Reading an antibody interface against a ketosteroid isomerase-related protein

The target is a ketosteroid isomerase-related protein from Pseudomonadota.

Target sequence: MSTEANVAVARQFYDCFSAGDLEGVMATMSEDARFRVPGKPDEFGSAGWYDKAKIRRLFELMISRLKNGLRMEVLSVLADGDRVALEVASDGELENGRRYNNEYFVLFTIANGKIKEVREYNDTLHAYKTWIED

The binder is an antibody Fv with a heavy chain (HC) and a light chain (LC).

Starting sequences: VH: QVQLVESGGGLIQPGGSLRLSCAASGFTIRNFYMSWVRQAPGKGLEWVSVIEFGGSTYYADSVKGRFTISRDNSKNTLYLQMNSLRAEDTAVYYCARVRFLDSTIEYWGQGTLVTVSS VL: QSALTQPPSASGSPGQSVTISCTGTSSNIGAYDYVSWYQQHPGKAPKLMIYEVSKRPSGVPDRFSGSKSGNTASLTVSGLQAEDEADYYCSSVGSDWTSVVFGGGTKLTVL

The predicted pose of the binder on its target:
């Protein structure tokens, strides 16, 4: 697939997420997809590599704790072949009143029109203070 | 190294209350899901309760309304408040550190025995 | 109300292989690769032996292996040794991904 087509798949992941369309998000991912959740596992219990079923469950949990979903805005794009890097900003409010407005740099590997691998990097302190801290 | 040490077990009459404690070391308890799992004498393992990030708690139907899981992050300690105890609550109670979302128990404490008998 | 079925006992002679089964449903073991196995010696706490169907924690010998097919997960202990005599429990993530569902346990005897 072309680099342009690969970029469209990665953008669709976030477009579906912003629309609250979890089935659409999951449909962009291959069945053997792996997703890296950032952090150090000995410091964050949530950190590590997830398969498709586990990352779906994480997204379900996040959605259940958000008042009106999570808006995901793609700020910039770098792409080369099957690899797509996106700079992304999120904005949402949790049911507990906390605001989650993180900044991300995300590397996608696309194969056969599907996301095969995601390496997510973000502000882990903000993620911690929003989702983990009591 | 990760260590979980339970205490607070003992003999209690039906209808009584006990609070179990689990002192954790080698990790920060707030940053992990924590559970209680029990085992009646000569029987299998039964999940009791979990406390998740942000303080959300969940319970097995057999203990709902009677047991409360909590933690004191400043003391790195997990608790199980057990009220309205019944004979069928007699078990060794294990403190457990749980892998996020997949329910795997990575580390177990040594257990503390609770006996509910008149 | 065990959702996972294990045989109550299994046995083997030293040096042999023994396989312990754990049967669930299409909604747990059949759906997900989140099956764990725990070893428990008398009077001791359980110890994690296998997670994610087939992965071993550090310090667990490679003669312990896990697999699944359909709704059934299996723990195989090869090169059986006397210290392997223990109770073995499987577990799976519950359908709500909140609770832990345990098998009833299998007493492994080394003859």
């Amino acid at each position: 697939m072309s680099t342009e087509a690969n970029v469209a798949v990665a953008r669709q992941f976030y477009d579906c997420f912003s629309a609250g369309d979890l089935e659409g998000v999951m449909a962009t991912m291959s069945e053997d997809a792996r997703f890296r959740v950032p952090g150090k596992p000995d410091e964050f219990g949530s950190a590590g590599w997830y398969d498709k079923a586990k990352i779906r469950r994480l997204f379900e949990l996040m959605i259940s704790r958000l008042k009106n979903g999570l808006r995901m805005e793609v700020l910039s794009v770098l792409a080369d072949g099957d690899r797509v890097a996106l700079e992304v900003a999120s904005d949402g409010e949790l049911e507990n009143g906390r605001r989650y407005n993180n900044e991300y740099f995300v590397l996608f590997t696309i194969a056969n029109g599907k996301i095969k691998e995601v390496r997510e990097y973000n502000d882990t302190l903000h993620a911690y203070k929003t989702w983990i801290e009591d | 190294q990760v260590q979980l040490v339970e205490s607070g077990g003992g003999l209690i009459q039906p209808g009584g209350s006990l609070r179990l404690s689990c002192a954790a070391s080698g990790f920060t308890i707030r940053n992990f899901y924590m559970s209680w799992v029990r085992q009646a004498p000569g029987k299998g393992l039964e999940w009791v309760s979990v406390i998740e990030f942000g303080g959300s708690t969940y319970y097995a139907d057999s203990v709902k309304g009677r047991f409360t899981i909590s933690r004191d992050n400043s003391k790195n300690t997990l608790y199980l408040q057990m009220n309205s105890l019944r004979a069928e609550d007699t078990a060794v109670y294990y403190c457990a550190r749980v892998r996020f979302l997949d329910s795997t128990i990575e580390y177990w404490g040594q257990g503390t025995l609770v006996t509910v008998s008149s | 109300q065990s959702a996972l079925t294990q045989p109550p006992s299994a046995s083997g002679s030293p040096g042999q292989s023994v396989t312990i089964s754990c049967t669930g449903t299409s909604s747990n073991i059949g759906a997900y690769d989140y099956v764990s196995w725990y070893q428990q010696h008398p009077g001791k706490a359980p110890k994690l032996m296998i997670y994610e169907v087939s992965k071993r924690p550090s310090g667990v010998p490679d003669r312990f292996s896990g697999s699944k097919s359909g709704n059934t997960a299996s723990l195989t202990v090869s090169g059986l040794q006397a210290e392997d005599e223990a109770d073995y429990y499987c577990s799976s993530v519950g359908s709500d991904w909140t609770s832990v569902v345990f098998g009833g346990g299998t007493k492994l005897t080394v003859l």

The site includes a helix bearing basic K54 and R57 beside hydrophobic L58 and L61, a loop spanning P41 to S46, and the terminal stretch from Y128 to D134. Numbering is sequential along each chain, and residues without HC or LC belong to the target. All structures and binding outcomes here are computed, not measured. Each mutant is built on the reference, the best design so far, and compared with it.

Predicted binding strength for HC F53Q+G55H seems level with the starting design, which remains the reference. HC F53 packs against G45, S46 and I132, whereas glutamine only grazes them. HC H55 adds little, and the salt bridge to D134 passes from HC R71 to HC R30, perhaps offsetting the lost packing.

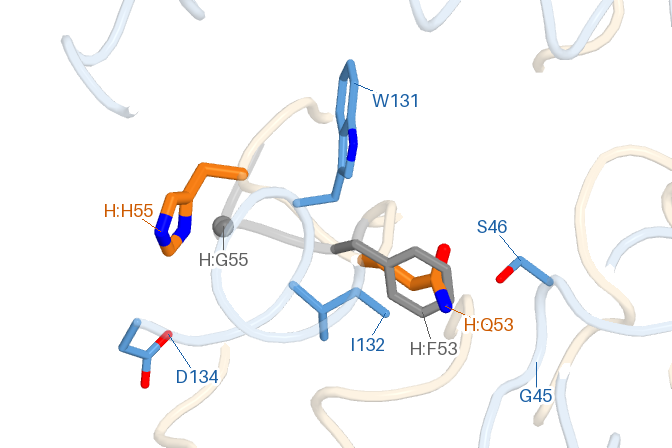
HC F53Q+G55H near G45, S46, I132 and D134, with old side chains gray, new ones orange and target residues blue. Each close-up shows one of several predicted models, with close polar atoms joined by dashes; some don't hold up in repeat predictions, and the text doesn't count them.

With HC N31G + LC W97G in place, predicted binding rises. HC G31 gives up asparagine's hydrogen bonds to E43 and Y128 but keeps the backbone bond to G45, while HC F27 and HC T28 gain contacts with the same loop. At LC 97, tryptophan packing on A53, K54 and R57 gives way to a backbone hydrogen bond with R57. Smaller residues may let the loops settle closer, though neither substitution can be credited alone. This mutant becomes the reference.

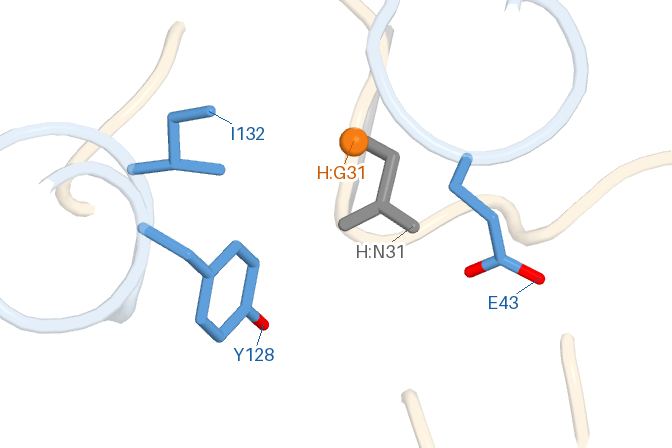
HC N31G beside E43, Y128 and I132.

Here is the takeaway for HC G31S+D102P: predicted binding deteriorates sharply. The model cannot place this mutant reliably, so its contacts are unknown. Proline cannot form the salt bridge that HC D102 makes with K54, and it constrains the CDR-H3 backbone, but serine may also contribute.

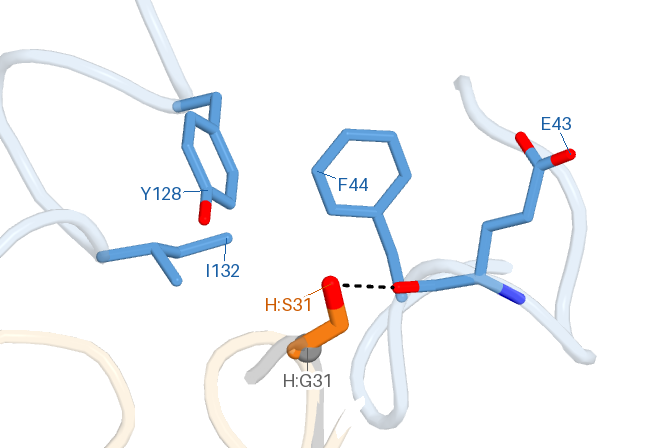
HC G31S beside E43, F44, Y128 and I132.

The HC T28R+F100E mutant is expected to bind far more weakly than the reference. HC F100 lies against S46, L58 and L61; glutamate offers only a hydrogen bond to S46, and its charge probably suits the leucines poorly. HC R28 also loses threonine's hydrogen bonds to D42 and E43, so the blame may be shared.

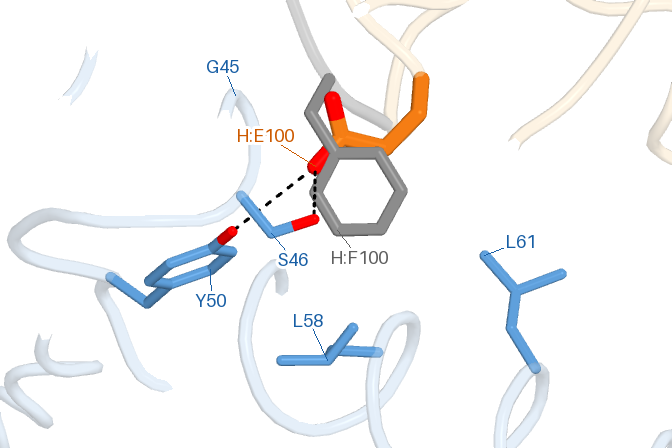
HC F100E among G45, S46, Y50, L58 and L61.

With HC F53I in place, predicted binding falls steeply. Isoleucine still touches I132, and its backbone bonds to R65, but the packing on G45 and S46 disappears, as does the backbone bond from HC G55 to D134. A branched side chain may fit badly where a flat ring lay.

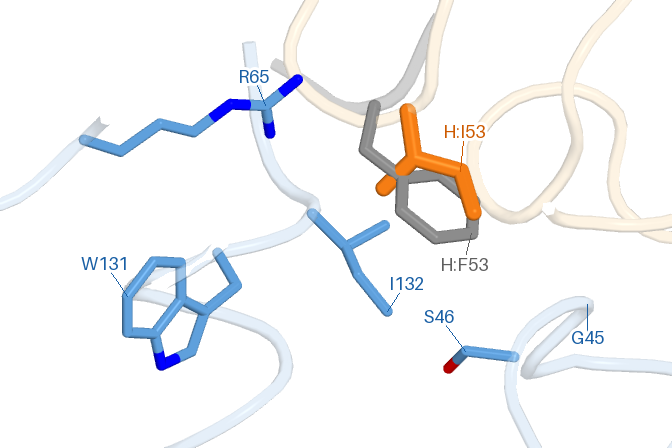
HC F53I near G45, S46, R65 and I132.

For HC G31N+S103E, the takeaway is that predicted binding holds steady, and the reference stays. The restored asparagine bonds again to E43 and Y128, while HC F27 and HC T28 lose their hold on D42 and E43. HC E103 merely brushes R57. The two ways of gripping the target loop appear comparable, hinting that the earlier gain owes something to LC W97G.

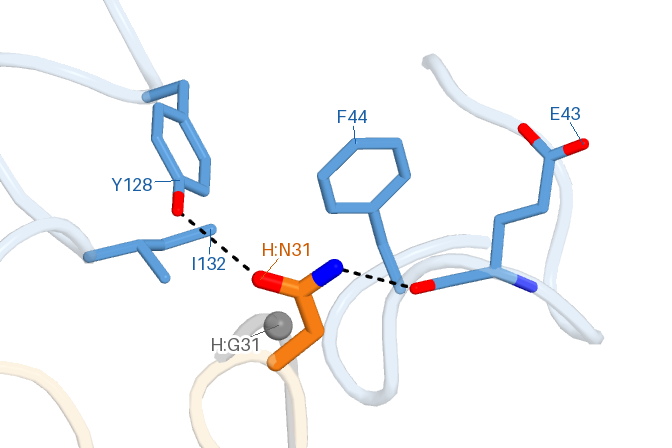
HC G31N beside E43, F44, Y128 and I132.

Modelled binding for HC F53L is weaker than for the reference. Like isoleucine, leucine keeps I132 and gains a backbone bond to R65 but leaves G45 and S46. Hydrophobicity alone seems insufficient here. Since glutamine was tolerated alongside HC G55H in the starting design, branching may matter more than the missing ring.

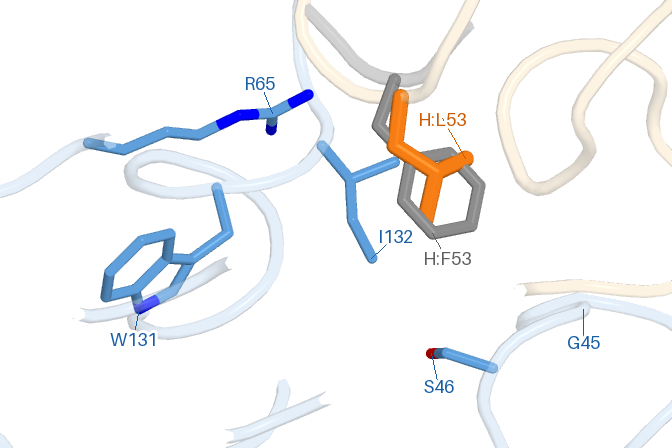
HC F53L near G45, S46, R65 and I132.

With HC L101V + LC G97S in place, computed binding drops sharply. HC L101 packs on K54, R57 and L58, whereas the shorter valine keeps only R57 of these and touches Y50. LC S97 loses glycine's backbone bond to R57. Either change could loosen the grip on this helix.

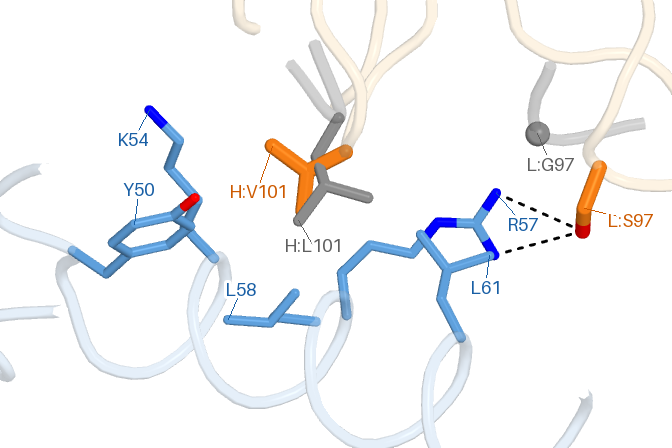
HC L101V + LC G97S near Y50, K54, R57 and L58.

The takeaway for HC R30L is that predicted binding holds steady, so the reference is unchanged. Arginine both packs on Y128 and hydrogen-bonds to it, while leucine packs on Y128 and E133. The positive charge appears dispensable.

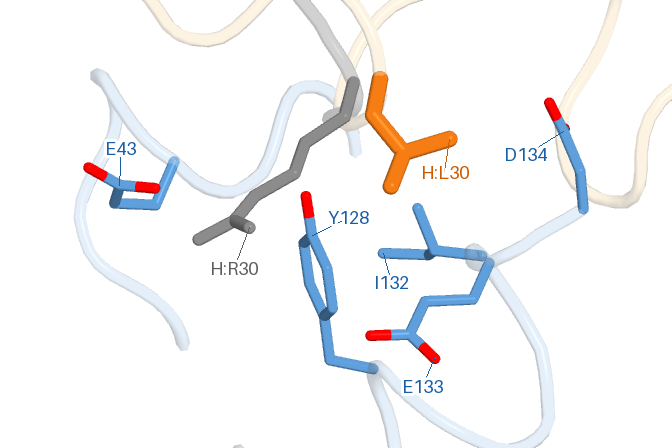
HC R30L beside Y128, E133 and D134.

Predicted binding strength for HC F27L+F100L is far below that of the reference. No trustworthy arrangement of the complex emerges. The substitutions remove one ring that rests on D42 and another that covers L58 and L61, and their effects cannot be separated.

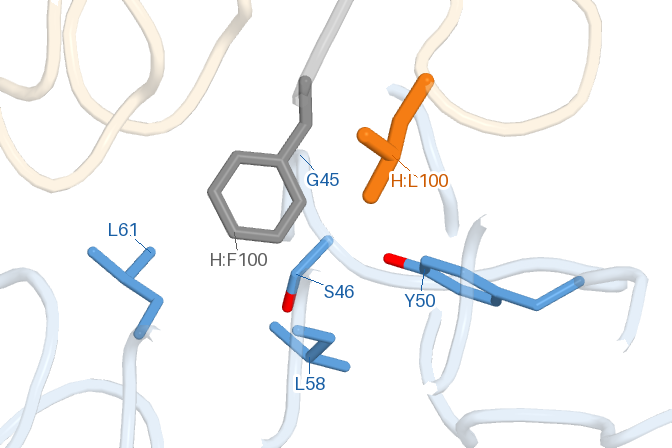
HC F100L among G45, S46, Y50, L58 and L61.

With HC F100I alone, predicted binding falls steeply. Isoleucine retains S46 and L61 but loses L58 and the backbone hydrogen bond to K54. This single substitution suggests that phenylalanine's reach and flat shape matter, consistent with both earlier replacements here.

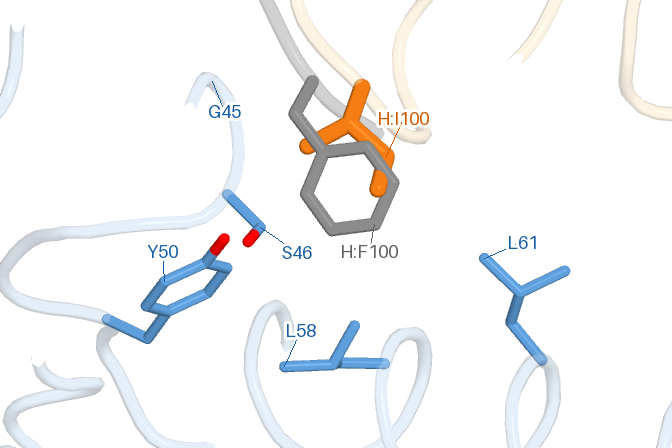
HC F100I among G45, S46, Y50, L58 and L61.

For HC G31D + LC Y32W, the takeaway is a large deterioration in predicted binding. Aspartate keeps the G45 backbone bond and engages Y128, while HC F27 and HC T28 lose contacts with D42 and E43. The asparagine mutant loses these too without penalty, so repulsion from the acidic loop is a likelier cause. LC W32 packs on R57 as tyrosine does, but its bulk may also contribute.

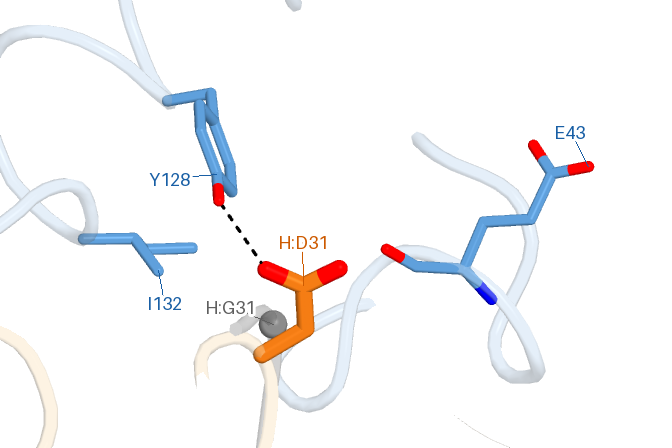
HC G31D beside E43, Y128 and I132.

The HC D102E mutant is expected to bind more strongly than the reference, and replaces it. Glutamate preserves the salt bridge with K54 and also packs against that lysine. The extra methylene probably gives a more comfortable reach, outweighing the loss of the hydrogen bond from HC R30 to Y128.

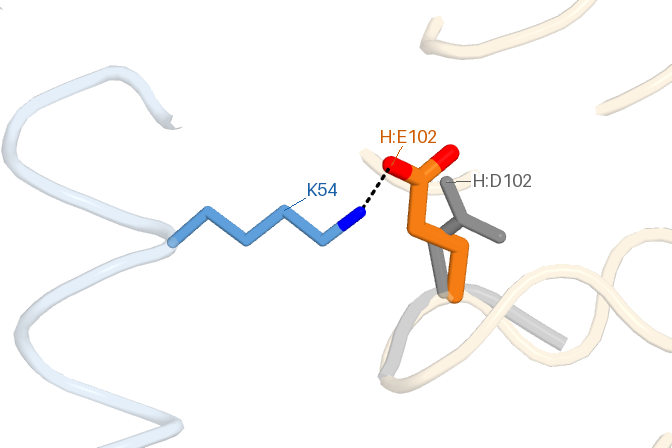
HC D102E beside K54.

With HC R30S + LC V93L in place, predicted binding rises, and both substitutions are kept. Serine hydrogen-bonds to Y128, where arginine now only packs. LC 93 scarcely reaches R57 as either valine or leucine, so contacts reveal no role for it. The regained hydrogen bond is a plausible but unproven explanation.

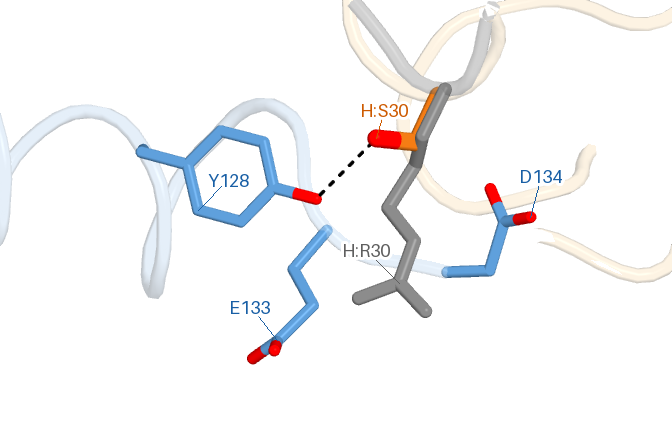
HC R30S beside Y128, E133 and D134.

This last mutant is the best overall. It carries HC R30S+N31G+D102E and LC V93L+W97G, and is predicted to bind far more strongly than the starting design.

Final sequences: VH: QVQLVESGGGLIQPGGSLRLSCAASGFTISGFYMSWVRQAPGKGLEWVSVIEFGGSTYYADSVKGRFTISRDNSKNTLYLQMNSLRAEDTAVYYCARVRFLESTIEYWGQGTLVTVSS VL: QSALTQPPSASGSPGQSVTISCTGTSSNIGAYDYVSWYQQHPGKAPKLMIYEVSKRPSGVPDRFSGSKSGNTASLTVSGLQAEDEADYYCSSLGSDGTSVVFGGGTKLTVL

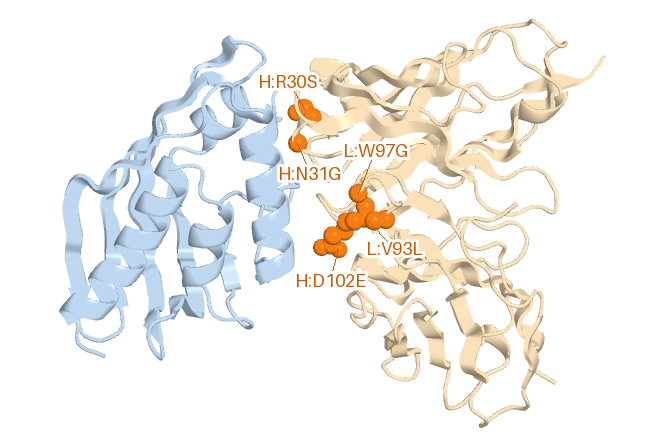
The final complex, with the target pale blue, the binder pale orange and side chains that differ from the start as orange spheres.

The predictions favor an interface anchored by CDR-H3: phenylalanine at HC 100 over L58 and L61, leucine at HC 101 along the same helix, and glutamate at HC 102 against K54. They also favor phenylalanine at HC 53 between S46 and I132. Evidence from paired substitutions supports glycine or asparagine at HC 31, glycine at LC 97 beside R57, and serine at HC 30 for Y128, although that position is tolerant. The clearest changes to avoid are branched aliphatic residues at HC 53 and HC 100. Acidic residues at HC 31 or HC 100, valine at HC 101 and proline at HC 102 are also suspect, though each appears only with a second substitution.